Scientist: A tyrosine on one of the target's helices, next to a strand that the binder pairs with, stands out at this site. The target is a transglycosylase SLT domain-containing protein from the Parcubacteria group.

Its sequence is: MGLKLNNRLIFQITTLGLIMLASNITGFGGASFIPSVTSEVVEIKEVPPSEDKKVSIERTITVEEYIGNYFSDIPVMIEIAKCESRFRQHDGNGEVLHGEANPLDRGVMQINEFYHNENSSKLGYDILTLEGNTAYARVLFEKYGVKPWKSSSKCWGRTIAYSEYKDLAIN

The starting minibinder, 69 residues long, is: MASLTGLSAEDLIRIARKYASPHVSFSIRERGGRVTIRARPAGDDPESRALWRRVVAELRAADRRARRR

Here is the predicted structure of the unmutated complex.
């Protein structure tokens, strides 16, 4: 029961800022102006007890909408997803999508399982799920740009999104 | 949640990416081409509760902006 725990932690501990338990309860006027002890000495002014609400939010959308929102900051990745999978994580039989030329390419971003399973698993991403596939694709993009998807560049390489990406990368 | 009826999936995803951390759970499940996105605090520890309060505050602000249209 998180409520009980949280209530007590929040009120008595401020959390362990308490590391701080030991710490220096030097809060001042409820101000968040005393970070001098350590970075853990957090200002206690914010919102100590808000555990009264156990809020969860749920929304349902399409894979295309998910990809468009997930990669809104990197539009070329939306074009890559369209080219690689037509925005599908699974095929018509409900199995994780695999590539025809390389059957170890998986899911919406066609991430090669043989090459990437070890590192993606180490980082906590399951590339056979939509969330893990897209999150690990972002990791790959941050490290290598669009290079991991070079084989489909005839499809996405003439898009405005790629032109804008290319201009930023050159500059 | 009735109090967040204006909140869009776009805003939820944006906030999820902004606050991605071990202290907030953003669960994404895909079935039959449909994607369900759920957000909740990752645990009861003080760090998770503190981050969740900030997430909720931002979700509420996004909801208010959306309802004003």
């Amino acid at each position: 029961m998180g409520l009980k725990l949280n209530n007590r932690l929040i009120f008595q501990i401020t959390t362990l800022g308490l590391i701080m338990l030991a710490s220096n309860i030097t809060g001042f006027g409820g101000a968040s102006f005393i970070p001098s002890v350590t970075s853990e000495v957090v200002e206690i002014k914010e919102v100590p007890p808000s555990e009264d609400k156990k809020v969860s939010i749920e929304r349902t959308i399409t894979v295309e909408e998910y990809i468009g929102n997930y990669f809104s900051d990197i539009p070329v990745m939306i074009e890559i997803a369209k080219c690689e999978s037509r925005f599908r994580q699974h095929d018509g039989n409900g199995e994780v999508l695999h590539g025809e030329a390389n059957p170890l390419d998986r899911g919406v971003m066609q991430i090669n399982e043989f090459y990437h399973n070890e590192n993606s698993s180490k980082l906590g991403y399951d590339i056979l799920t939509l969330e893990g596939n897209t999150a690990y694709a972002r990791v790959l993009f941050e490290k290598y740009g669009v290079k991991p998807w070079k084989s489909s560049s005839k499809c996405w390489g003439r898009t405005i999104a790629y032109s804008e990406y290319k201009d930023l990368a050159i500059n | 949640m009735a109090s967040l009826t204006g909140l869009s999936a776009e805003d939820l995803i944006r906030i999820a990416r902004k606050y991605a951390s071990p202290h907030v759970s953003f669960s994404i499940r895909e079935r039959g081409g449909r994607v369900t996105i759920r957000a909740r605090p990752a645990g009861d520890d003080p760090e998770s509760r503190a981050l969740w309060r900030r997430v909720v505050a931002e979700l509420r602000a996004a909801d208010r902006r959306a309802r004003r249209r």

How do they meet?

Colleague: The binder's second strand forms backbone hydrogen bonds with target I57, R59, I61 and V63, while binder I13, I28, V35 and I37 gather around that tyrosine, Y66. All structures and binding effects here are computed, with no experimental test.

Scientist: With that as the template, what does A42R do?

Colleague: Predicted binding is about the same. Neither alanine nor arginine holds a contact from this binder loop, so the added charge apparently finds no partner. The template stays.

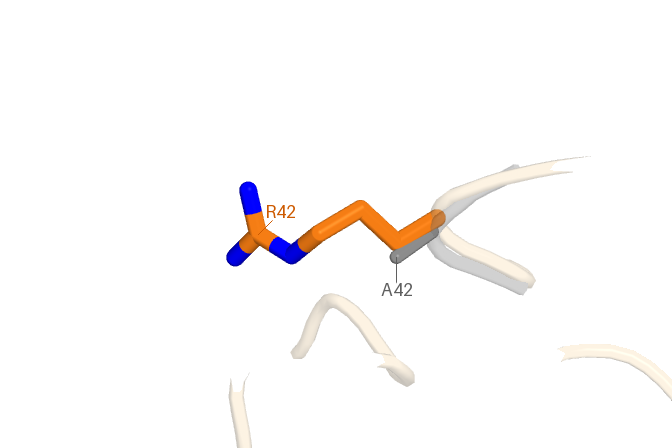
A42R, with no target residue near enough to draw; close-ups show old side chains in gray, new ones in orange and target residues in blue. Here and below, any dashes link polar atoms that lie close in one sampled model; some don't hold up in repeat predictions, and the text doesn't count them.

Scientist: And L59Y, in the second helix?

Colleague: The predicted effect is neutral. Leucine only grazes target I57, whereas the larger tyrosine rests against it, and binder W52 picks up target S56 and I57. The extra contact brings no clear benefit, so leucine remains.

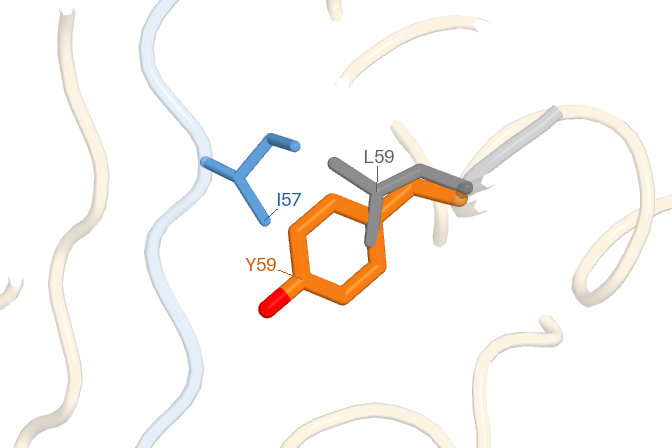
L59Y beside target I57.

Scientist: What about A9E+I28W+G33W?

Colleague: Predicted binding is much weaker, and no reliable pose emerges. In the template, A9 touches target I61, I28 lies against Y66 and E131, and G33 makes a backbone hydrogen bond with V63. A charge beside a hydrophobic residue, a bulky ring in a packed spot or the loss of a flexible loop glycine could each be responsible. None is kept.

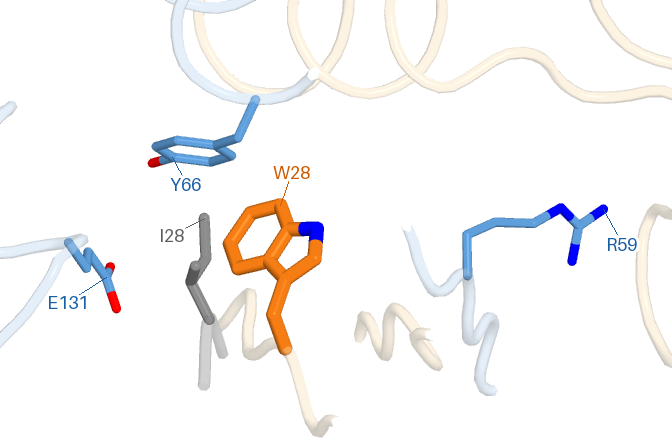
I28W laid onto the template's pose, with target R59, Y66 and E131.

Scientist: How does S8N+F26V+A39I fare?

Colleague: The predicted effect is strongly positive, and this design becomes the template. Loop position 8 has no lasting contact either way, and valine gives up F26's faint touch on target E131. I39 keeps alanine's backbone bond to target I57. The pose shifts, bringing binder R40 against target S56, and W52 against S56 and I57. Valine and isoleucine both suit strands and may steady the binder's sheet, though no single change can take the credit.

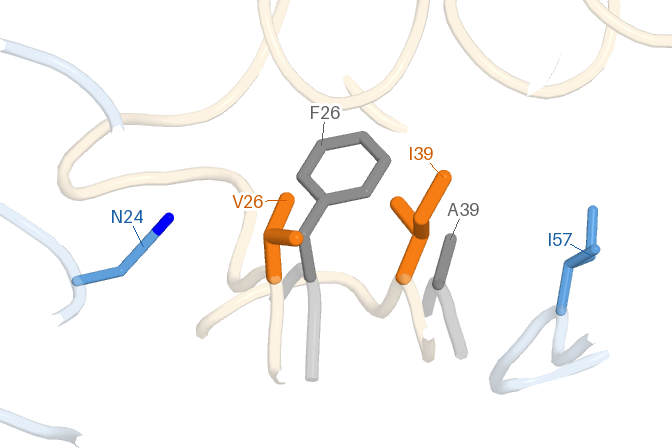
A39I and F26V, with target N24 and I57.

Scientist: What happens with L12M+V26F+I39A?

Colleague: Predicted binding becomes far weaker. M12 adds target I57 to leucine's contact with R59, F26 holds no contact, and A39 retains the backbone bond. Elsewhere, binder E10 gains target N69 and I37 loses I61. Undoing both strand changes may loosen the sheet, but the methionine could also contribute. The template stands.

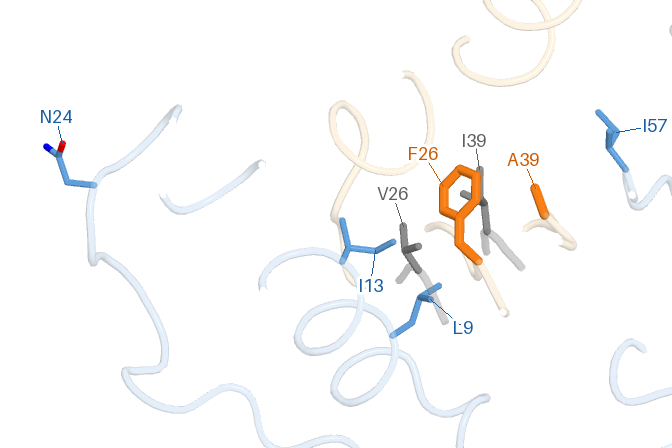
I39A and V26F, with target L9, I13, N24 and I57.

Scientist: And A2L+A20L+R40A?

Colleague: This design has a negative predicted effect and is set aside. Binder positions 2 and 20 stay clear of the target, and alanine at 40 still touches target S56 as arginine does. The pose moves, but the contacts don't explain the loss.

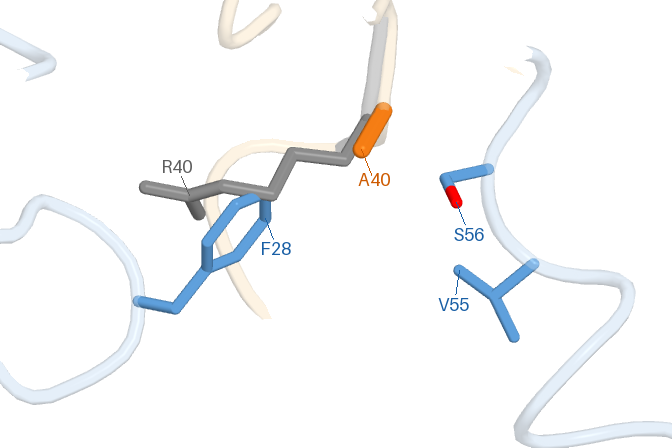
R40A with target F28, V55 and S56.

Scientist: What comes of A9Q+R29Y+R60G?

Colleague: Weaker predicted binding, so the template is unchanged. Q9 keeps alanine's contact with target I61 and adds a hydrogen bond to E65. Binder positions 29 and 60 have no steady contact before or after. Glycine tends to destabilize helices, so R60G might outweigh the new bond.

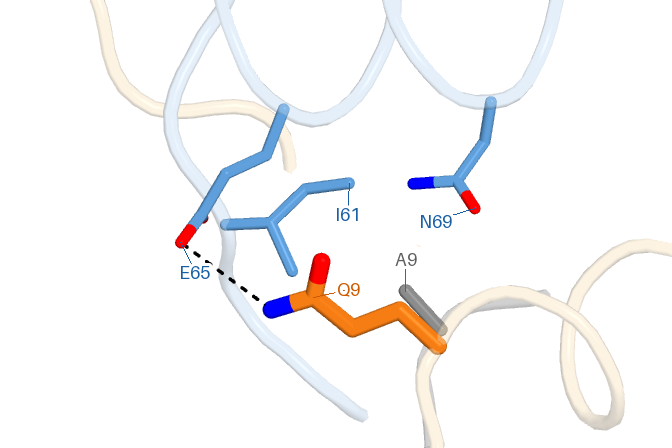
A9Q with target I61, E65 and N69.

Scientist: What does E10M do in the first helix?

Colleague: It makes predicted binding stronger and joins the template. Glutamate only brushes target N69, while methionine packs against both N69 and I61. A flexible, nonpolar chain plausibly suits that partly hydrophobic surface better than a charge. As the pose adjusts, binder A9 moves from target I61 to R59, L7 also meets R59, and L12 reaches I57.

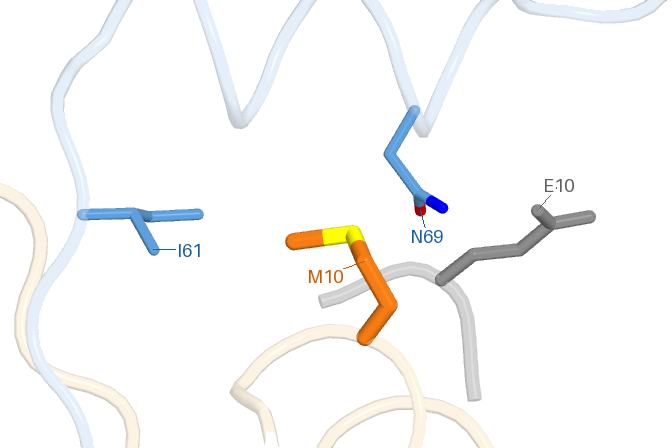
E10M with target I61 and N69.

Scientist: And S3Q, near the N-terminus?

Colleague: Predicted binding hardly moves. Serine has only a glancing contact with target R59, and glutamine has no steady one, so little seems to be at stake. Serine stays.

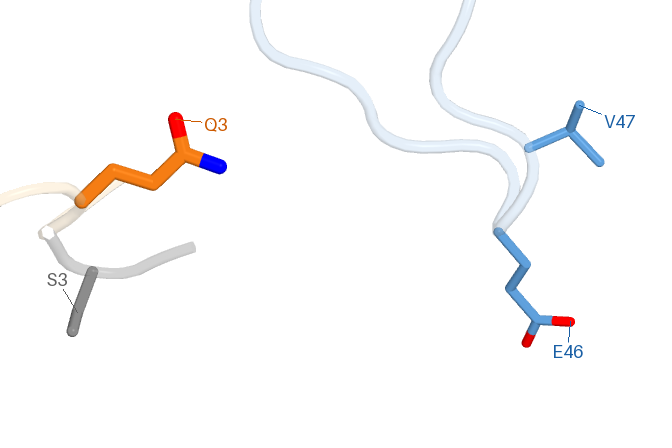
S3Q with target E46 and V47.

Scientist: How about A9L+V26A+D44Y?

Colleague: The predicted effect is strongly negative, and the changes are dropped. Leucine at 9 trades target R59 for I61 and N69, while binder M10 loses I61, L7 loses R59 and L12 loses I57. Positions 26 and 44 remain out of contact. The leucine may displace its neighbors, or alanine at 26 may support the strand less well.

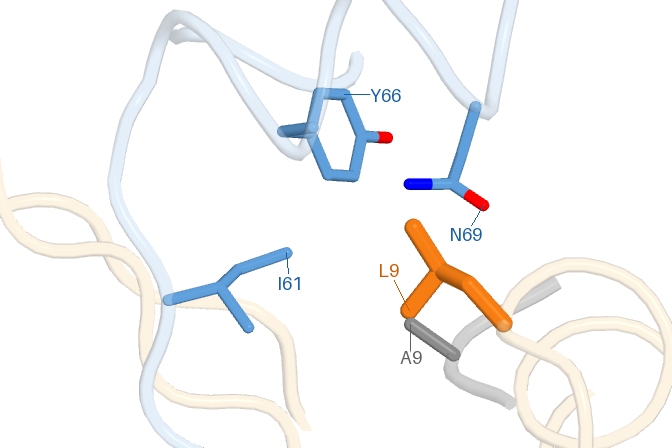
A9L with target I61, Y66 and N69.

Scientist: What about I37V+R38Q+R53M?

Colleague: Predicted binding is weaker, leaving the template as it is. V37 keeps the backbone bond to target R59 but, one carbon shorter, no longer reaches I61. Q38 retains arginine's contacts with S56 and E58 and hydrogen-bonds to E58, while position 53 touches nothing. Binder A9 gains target I61 and R17 gains Y70, but M10 loses I61 and I28 loses E131. Thinner packing around I61 is one possible cause.

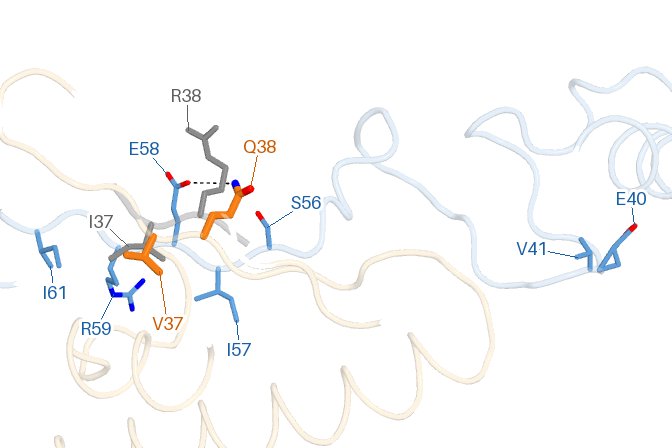
R38Q and I37V, with target E40, V41, S56, I57, E58, R59 and I61.

Scientist: And L12M by itself?

Colleague: Its predicted effect is negative. Leucine spans target I57, E58 and R59, whereas methionine touches only R59. Binder L7 and A9 lose their packing on R59, and M10 loses I61. N8 gains target N69, M10 gains Y70 and R17 forms a salt bridge with E131, evidently without compensating. Branched leucine may seat the helix better than flexible methionine, and it stays.

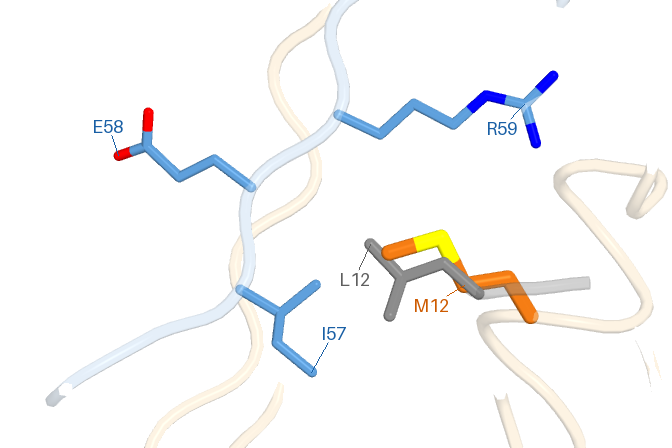
L12M with target I57, E58 and R59.

Scientist: What does I13L+V35I+D44E give?

Colleague: Much weaker predicted binding, so nothing carries forward. Position 13 swaps faint contacts with target I61 and N69 for equally faint ones with Y66 and E131, and 44 makes none. I35 keeps valine's backbone bond and its packing on I61, Y66 and L130, but loses V63. Binder M10 and I37 come off I61, and I28 off Y66, although A9 gains I61 and E30 packs against H90. The extra carbon at 35 may crowd a snug site, but its effect isn't isolated.

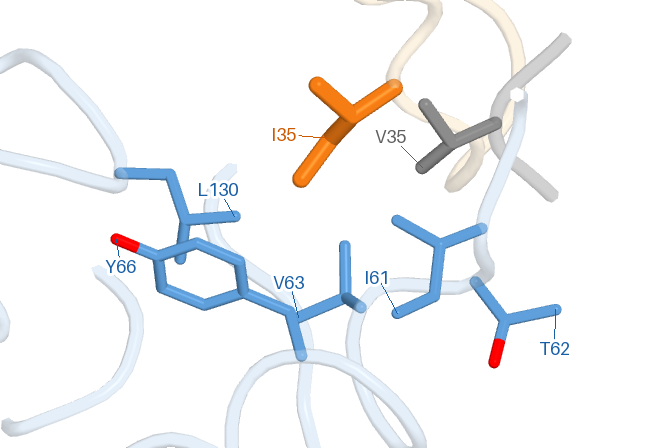
V35I with target I61, T62, V63, Y66 and L130.

Scientist: And M1I?

Colleague: The predicted effect is negligible. Methionine touches target I57 and isoleucine doesn't, suggesting that this terminal contact matters little. The template keeps M1.

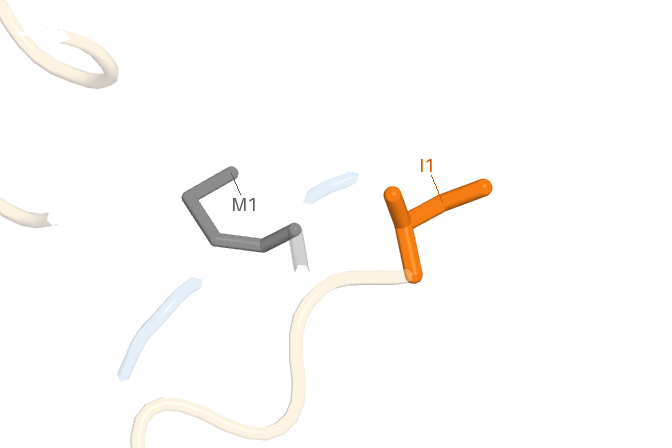
M1I, with no target residue near enough to draw.

Scientist: How does R38T+R40E+L51A fare?

Colleague: Predicted binding is stronger, and all three enter the template. T38 keeps arginine's contact with target E58 but not S56, E40 still touches S56, and helix position 51 stays out of contact. Binder S3 gains a backbone hydrogen bond to target R59, N8 meets N69, and M10 moves from I61 to Y66, while L7 and A9 stop packing on R59. Threonine's preference for strands may help, as may shedding positive charge from an arginine-rich binder, but these can't be separated.

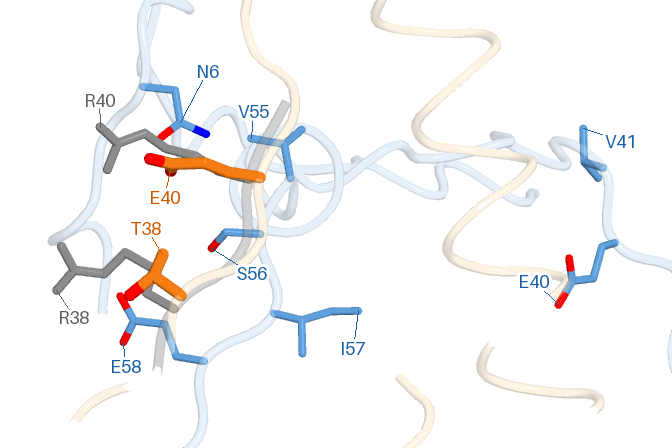
R38T and R40E, with target N6, E40, V41, V55, S56, I57 and E58.

Scientist: And R34E+E40I+D44A?

Colleague: The predicted effect is sharply negative, and the template holds. Binder position 34 still touches target T60, 40 still touches S56, and 44 remains out of contact. Binder T36 loses its hydrogen bond to T60. That could weaken the strand pairing, though it hardly explains so large a drop.

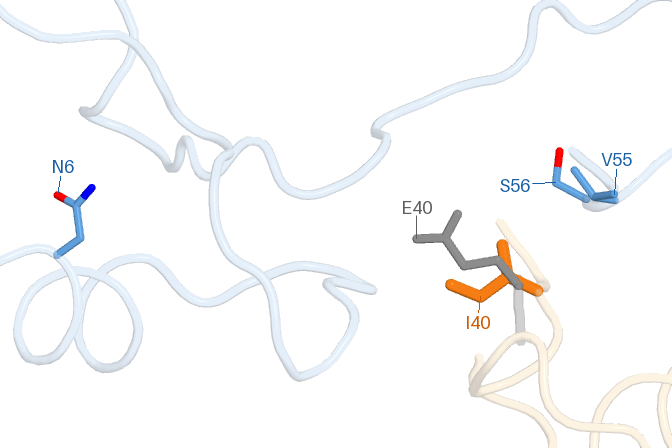
E40I with target N6, V55 and S56.

Scientist: Which design is best overall?

Colleague: The one carrying S8N+E10M+F26V+R38T+A39I+R40E+L51A. Its predicted binding is far stronger than the starting design's, and its interface is modeled with confidence.

Its sequence is: MASLTGLNAMDLIRIARKYASPHVSVSIRERGGRVTITIEPAGDDPESRAAWRRVVAELRAADRRARRR

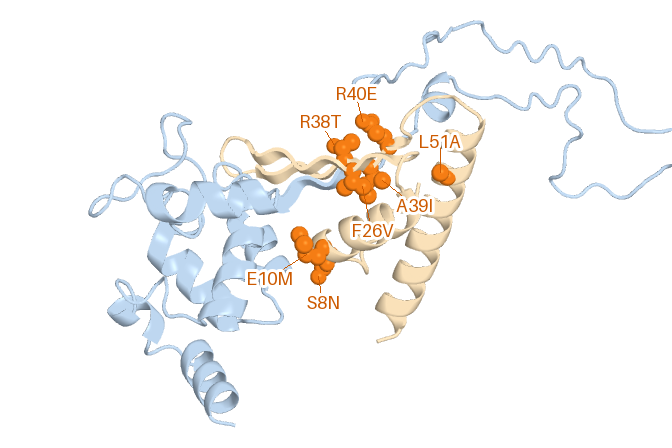
The final complex, with the target in pale blue, the binder in pale orange and side chains that differ from the start as orange spheres.

Scientist: So what does this target want from a binder?

Colleague: The predictions favor a partner strand, with binder G33, V35, I37 and I39 making backbone bonds to target V63, I61, R59 and I57. The favored side chains there are compact and branched: valine at 35, against target I61, V63, Y66 and L130, isoleucine at 37 and 39, and threonine at 36 and 38, facing T60 and E58. Several of these preferences rest on combined changes.

Single changes support methionine over glutamate at 10, finally against target Y66, N69 and Y70, and leucine over methionine at 12, beside R59. Around the edges, binder W52 covers target V55 to I57, E30 hydrogen-bonds to H90, and R17 pairs with E131.

With less certainty, the predictions argue against enlarging binder positions 9, 28, 33 or 35, shrinking 37 or 39, and putting glycine in the second helix. An added contact or hydrogen bond is not in itself enough to strengthen predicted binding.